# Fitting a helical minibinder to a DUF1934 protein

This site on a DUF1934 domain-containing protein from Bacillota posed a mixed chemical problem. Its strands and loops set hydrophobic side chains among charged and polar ones, so a binder had to cover the greasy surface without stranding polar groups. All structures and binding effects below were computed, not measured.

Target sequence: MKTKIQLIDKISNQVIYEGKALIESDLSKEKLVFQDEERTYVWKVFEKGLIIETISEANVHLTLRQDHSTQGHIRTDFGQIDLQCRTTLYKIDKNYVEVVYELLQGKDSQNFHFILYKMNEEELHEIH

Starting 64-residue binder: MREENRERAERLARAFRGNLVTFKWTIRFIEQRVAELPGEESEELKELLEEMKEVYEELKRERR

A model of the two together, with the target as the first chain:
Amino acid sequence: MKTKIQLIDKISNQVIYEGKALIESDLSKEKLVFQDEERTYVWKVFEKGLIIETISEANVHLTLRQDHSTQGHIRTDFGQIDLQCRTTLYKIDKNYVEVVYELLQGKDSQNFHFILYKMNEEELHEIH
Amino acid sequence: MREENRERAERLARAFRGNLVTFKWTIRFIEQRVAELPGEESEELKELLEEMKEVYEELKRERR
């Protein structure tokens, strides 16, 4: 099934993707697949966690579970960079996924805040 | 060779669109690899690394 989505980087307050996504659902998860000219995004949305994958020149895999320390990695032709993930907010609704997390590499860290909206005319409500 | 490395550096930067920090982590990782690899292999990575650093600085200036 395809629907229109919008992915917003809340730290920069920029829409980083808007367009169609393939949505596949089963009893335990919702999988969204979308792509731009540069990369393919795969978001696996579970009740209590999120797996984010991006496939491009560098492949990113993140497991995000609220209030847990989890694993991630960046895989390149030069090797794999291991990451620790700490998720402080994971919130889902029918048409909405929000996640706030920190990626840690060595002594460095970076914060991330994304909101993904599922947008079709029947599901686009006044909340935007 | 330089043009190929520039294109690759730009593709890597675009892979991290919206996150210069993770691009910088990749640069740091490659610096480590340069220090660990035999001379010929490290020379190829040094050239790529130079282009990645140039791309990183250009992107950083564009944000400011």

The binder's first helix lay along target E38, R39, E57 and A58. Its second crossed the strands bearing target I81 and L103, and all three helices met target F78. Each trial altered the parent, the best design up to that point.

## Trial 1: R17D

The R17D variant's predicted binding roughly paralleled the parent's. In the loop after helix 1, arginine had reached target I16, D36 and Y41 but sat near the like-charged target R39. Aspartate traded those contacts for a salt bridge to that arginine, apparently an even exchange. The parent stayed.

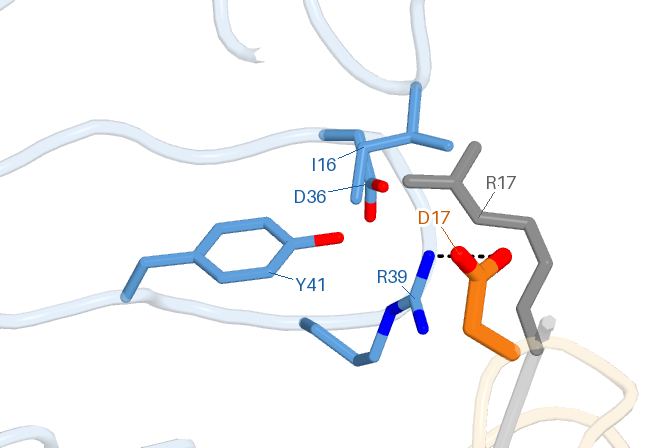
R17D beside target I16, D36, R39 and Y41, with the old side chain gray, the new one orange and target residues blue. The close-ups each come from a single predicted structure, whose polar contacts are dashed; the text counts only contacts that most of the models share.

## Trial 2: R8N/N19F

Carrying R8N/N19F, the binder was predicted to attach far less firmly. Binder R8, in helix 1, had paired with target E57 and D77, while loop residue N19 touched target F112. The variant could not be placed reliably, so lost charge and added bulk were only possible causes. Neither change was kept.

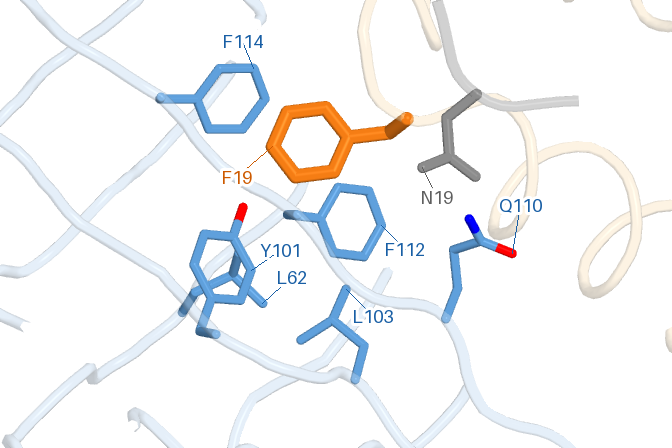
N19F near target L103, Q110 and F112.

## Trial 3: R11N/V21H

With R11N/V21H, predicted affinity diminished versus the parent. Binder R11 in helix 1 had formed a salt bridge with target E57, and V21 in helix 2 had rested against target Q110. Asparagine cannot replace that charge, but an uncertain binding geometry left the cause open. Both changes were dropped.

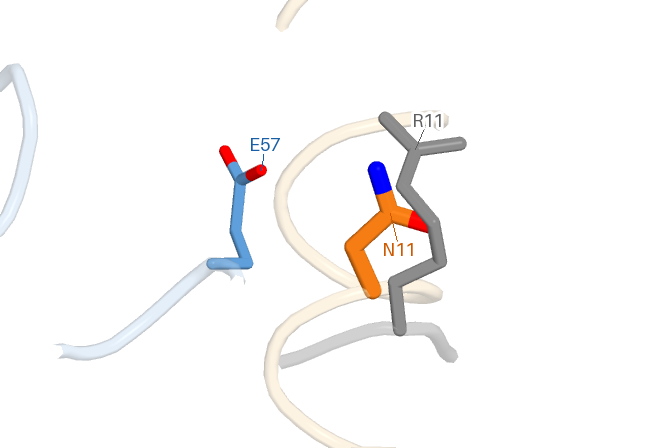
R11N beside target E57.

## Trial 4: F29I

The F29I variant far outperformed the parent in predicted binding. On helix 2, isoleucine kept the ring's contacts with target G79, Q80 and I81, and met target I74 in place of F78. Binder F16 gained target V60 and binder N19 hydrogen-bonded to target Q110, although binder R17 lost its bond to the target I16 backbone. The compact, branched side chain may have seated the binder better on the strands. This variant became the parent.

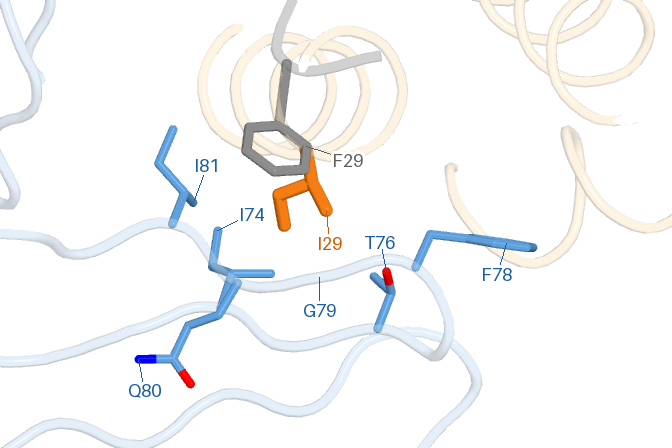
F29I among target I74, F78, G79, Q80 and I81.

## Trial 5: W25L

Carrying W25L, the binder was expected to hold much less firmly. The helix 2 tryptophan had spanned target I74, I81, L83, L103, L104, Q105, D108 and S109; of these, leucine reached only I74, I81 and Q105. Losing the broad indole face probably outweighed new backbone hydrogen bonds elsewhere. Tryptophan stayed.

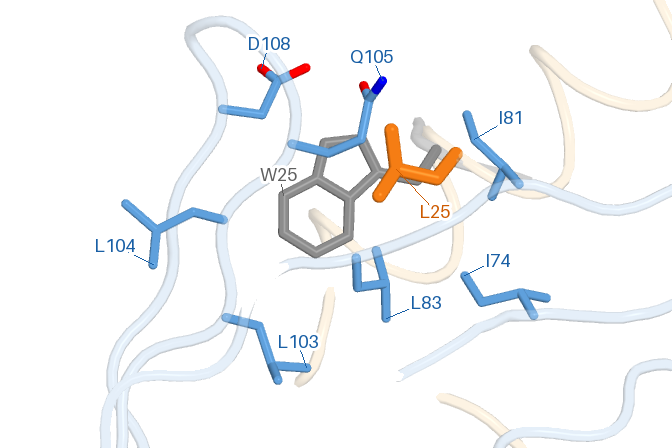
W25L against target I74, I81, L83, L103 and Q105.

## Trial 6: A15Q/W25L

A15Q/W25L left computed affinity below the parent's. In helix 1, where alanine had only grazed the surface, glutamine met target S56 and A58 and hydrogen-bonded to the latter's backbone. Leucine again gave up target L83 and L103. The milder loss than with W25L alone suggested partial compensation, but the pair was discarded.

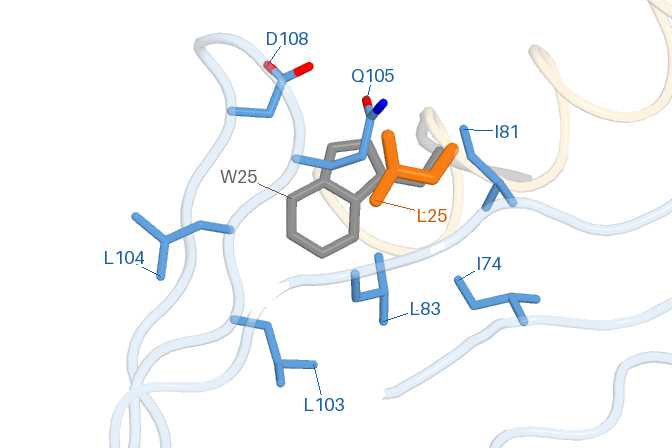
W25L with target I81, L83, L103 and L104.

## Trial 7: R17V

The R17V variant's modelled binding fell far short of the parent's. Valine lost the loop's contact with target I16 and scarcely reached target R39, while binder N19 and W25 lost contact with target Q110 and L104, respectively. Since aspartate had been tolerated earlier, this loop position may suit a charged side chain better than a branched hydrophobe. Arginine remained.

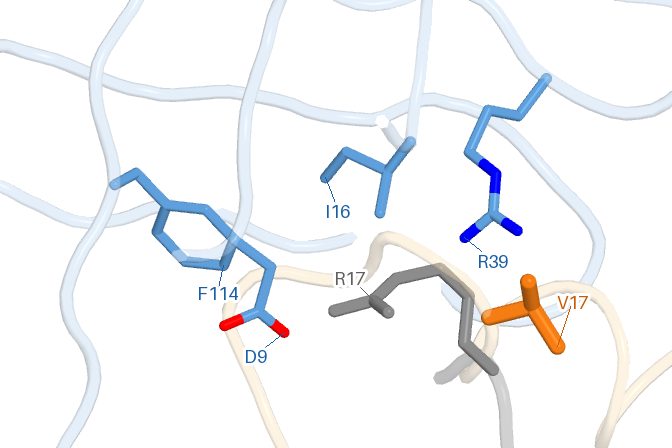
R17V near target I16 and R39.

## Trial 8: I29F/R33K

With I29F/R33K, the binder was predicted to attach far more weakly. In helix 2, the restored phenylalanine exchanged target I74 for F78, and lysine largely lost arginine's contact with that same target ring. Binder F16 also left target V60. This fitted a reversal of trial 4, though lysine's share could not be separated. The parent stood.

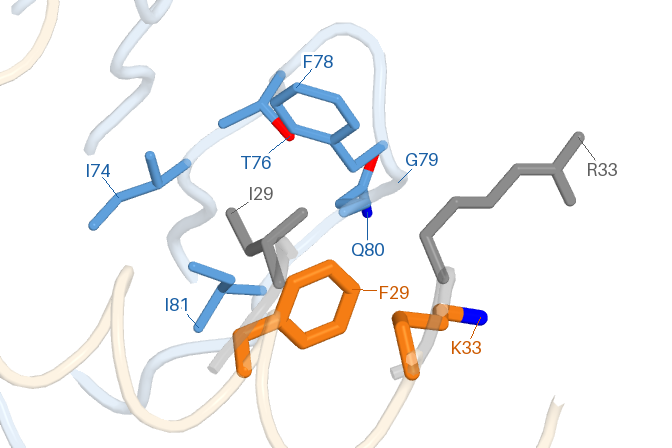
I29F/R33K around target I74, F78 and I81.

## Trial 9: R17S/L45I

For R17S/L45I, predicted affinity was diminished. The loop serine hydrogen-bonded to target R39 but left target I16, while isoleucine in helix 3 still touched target F78. The shorter, uncharged loop residue was a plausible cause, though not an isolated one. Neither change went forward.

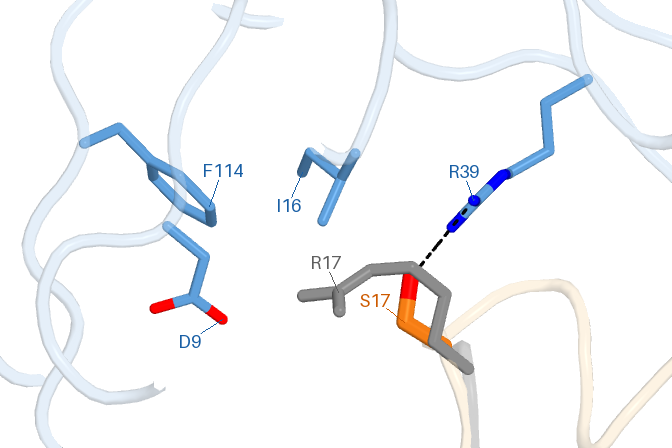
R17S near target I16 and R39.

## Trial 10: A15N/T22Y

The A15N/T22Y variant underperformed the parent in predicted binding. Asparagine met target S56, and tyrosine extended from helix 2 onto target V60, I74, L103 and F112, where threonine had made little contact. However, binder R14 lost contacts with target E38 and R39, and binder F16 left target I74. The larger residues may have displaced useful neighbours, and both were dropped.

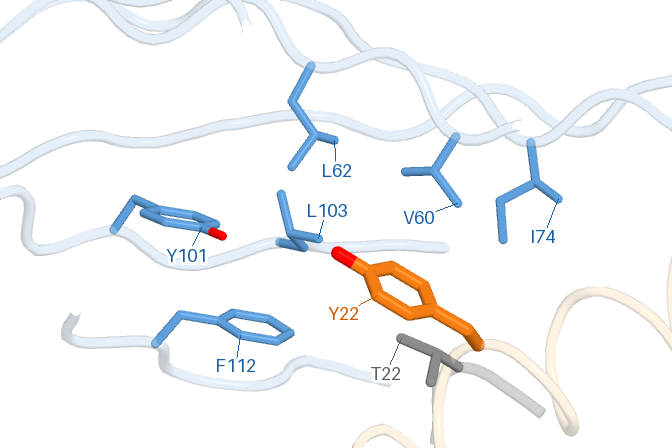
T22Y among target V60, I74, L103 and F112.

## Trial 11: L12Y/W25L

Carrying L12Y/W25L, the binder was expected to attach with about equal firmness. In helix 1, tyrosine kept target E57 and added target A58 and T76, while binder position 25 shrank its footprint as before. Compared with W25L alone, tyrosine appeared to offset a large loss. The parent was unchanged.

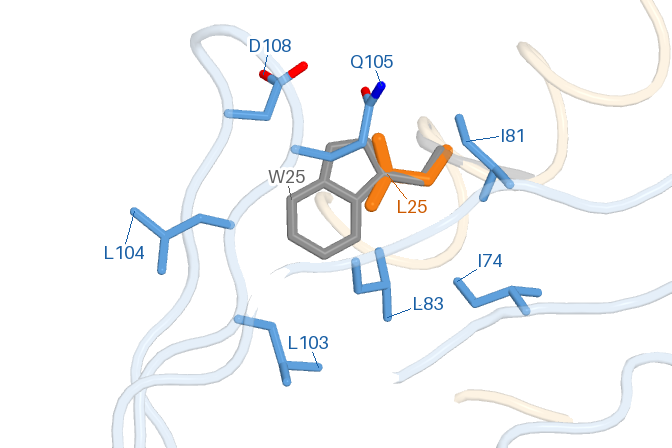
W25L facing target I74, I81, L103 and Q105.

## Trial 12: R17G/W25M

R17G/W25M sharply diminished computed affinity. Glycine gave up target I16, and methionine retained only target I74 and Q105 from the indole's footprint. A looser loop and thinner hydrophobic cover could both have contributed. Neither change was retained.

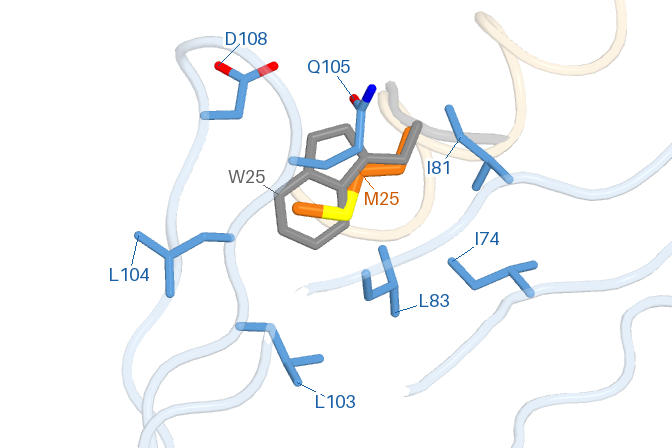
W25M beside target I74, L83, L103 and Q105.

## Trial 13: W25F/I29V

The W25F/I29V variant's predicted binding trailed the parent's by a wide margin. Phenylalanine lost target I81, L103, L104 and S109, and the shorter valine no longer reached target I74. Both helix 2 changes preserved chemical class, suggesting that reach mattered too. The pair was set aside.

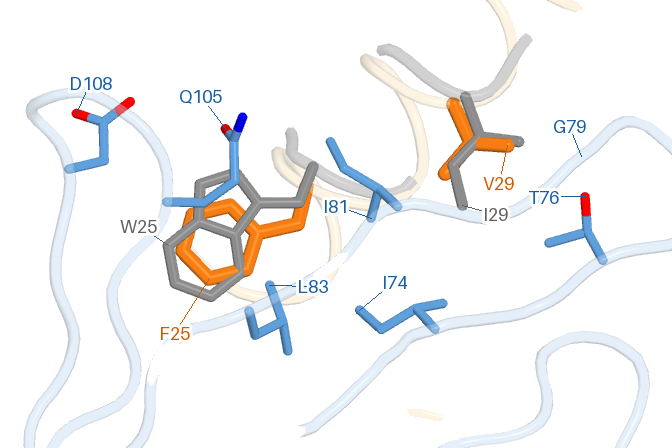
W25F/I29V against target I74, G79, I81 and L83.

## Trial 14: N5H/L12Y

Carrying N5H/L12Y, the binder was predicted to attach more firmly. Tyrosine again added target A58 and T76 to leucine's contact with target E57, now with binder W25 intact. Position 5, also in helix 1, made no lasting target contact before or after. Trial 11 pointed to the larger ring as the likelier cause, without excluding a role for histidine. Both changes joined F29I in the new parent.

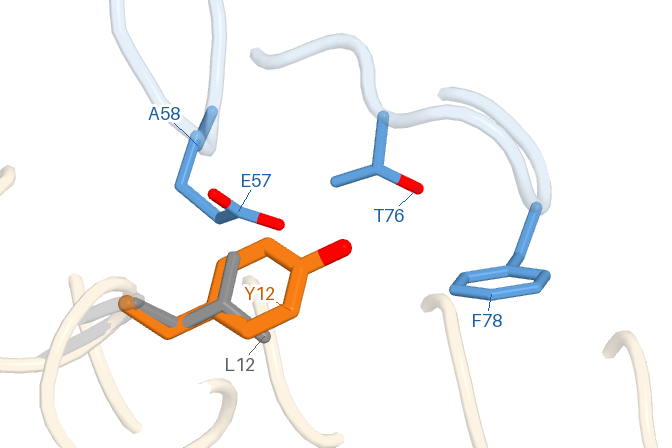
L12Y beside target E57, A58 and T76.

## Trial 15: K46R

With K46R, predicted affinity was essentially retained. Neither side chain at this helix 3 position engaged the target steadily, and the charge was conserved. The parent kept lysine.

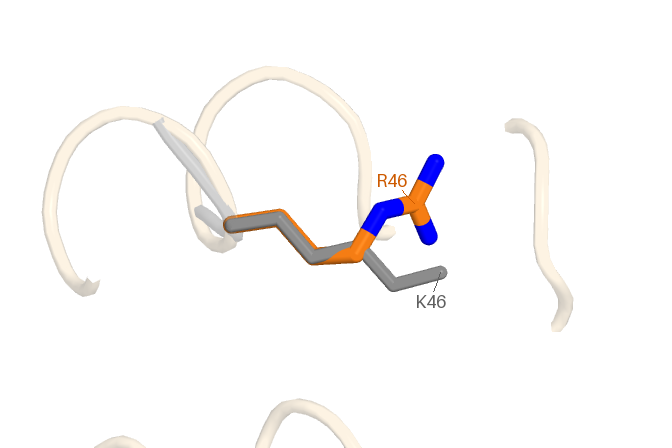
K46R, with no target residue near enough to draw.

## Trial 16: N19S/W25L

The N19S/W25L variant greatly underperformed the parent in modelled binding. The loop serine hydrogen-bonded to target Q110 and touched target F112, but leucine again covered less of the strands. Binder Y12 also slipped off target T76, so its apparent compensation may depend on the surrounding fit. Both changes were discarded.

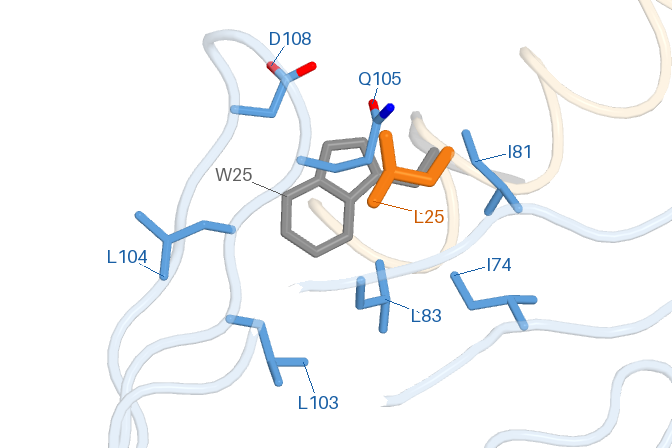
W25L among target I74, I81, L83 and L103.

## Trial 17: V21L/W25L

Bearing V21L/W25L, the binder was expected to hold far less firmly. Binder L21 extended beyond target Q110 to L103, D108 and S109, surface that tryptophan had covered. Yet binder Y12 lost target T76 and binder F16 lost target V60 and I74. The two leucines seemed to replace the indole only at helix 1's expense, and neither was kept.

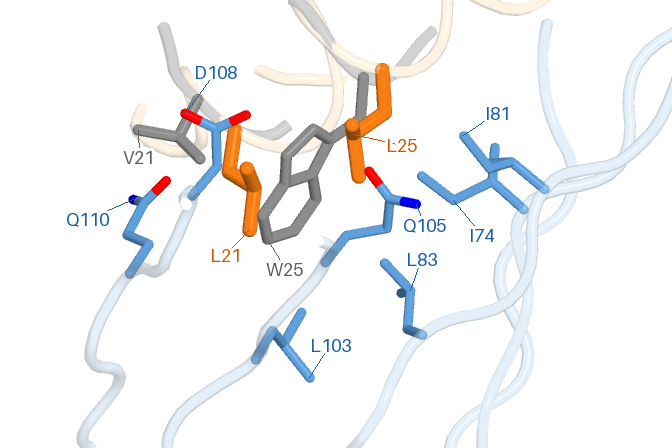
V21L/W25L near target L83, L103, D108 and Q110.

## Trial 18: L48N

L48N greatly diminished predicted affinity. Leucine in helix 3 had leaned on target F78, whereas asparagine made no stable target contact. The polar amide probably spoiled the hydrophobic pocket around that ring, and perhaps the binder's own packing. Leucine stayed.

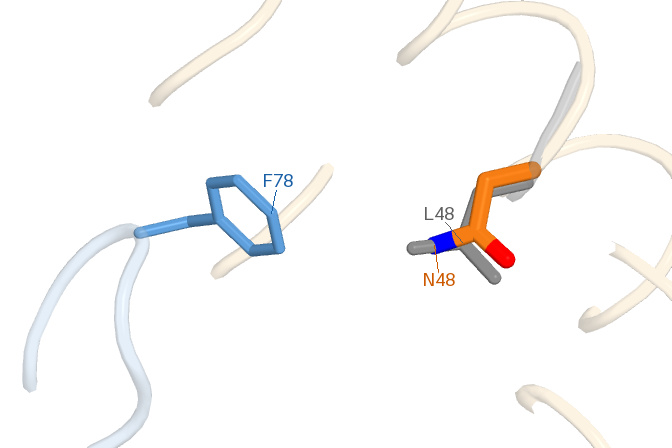
L48N beside target F78.

## Trial 19: A15H/I29N

The A15H/I29N variant's computed binding fell far below the parent's. Binder A15 had made a backbone hydrogen bond to target R39, and binder I29 had covered target I74 and I81. Crowding at the first site or polarity at the second could have been costly, but no dependable arrangement emerged to distinguish them. Neither change was adopted.

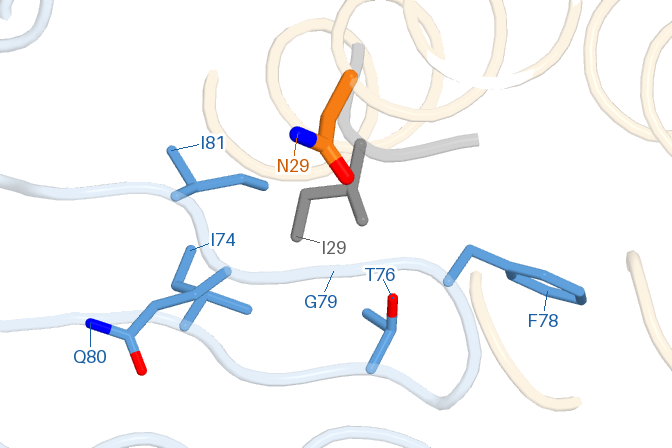
I29N near target I74, G79, Q80 and I81.

## The design carrying N5H/L12Y/F29I

The best design carried N5H/L12Y/F29I, had a confidently modelled interface, and was predicted to bind far better than the start.

Final sequence: MREEHRERAERYARAFRGNLVTFKWTIRIIEQRVAELPGEESEELKELLEEMKEVYEELKRERR

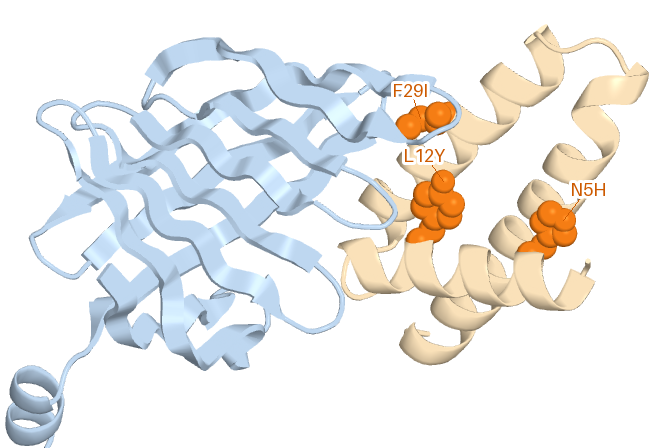
The final complex, with the target pale blue, the binder pale orange and N5H/L12Y/F29I as orange spheres.

## What this target wanted from a binder

The predictions favored closely fitted hydrophobic side chains: tryptophan at binder position 25 across target I81, L83 and L103, isoleucine at 29 against target I74, and leucine at 48 against target F78. Tyrosine at 12 appeared to help by reaching target A58 and T76. Around these, binder R8, R11 and R14 paired with acidic target loops, and binder K24 and R28 with target D108, though none was tested alone. Binder position 17 fared best with a charged residue.

The predictions disfavored smaller side chains at binder position 25, phenylalanine at 29, valine at 17 and a polar amide at 48. Variants with added bulk at 15, 21 or 22, always alongside another change, did not surpass the parent, even where they made new contacts.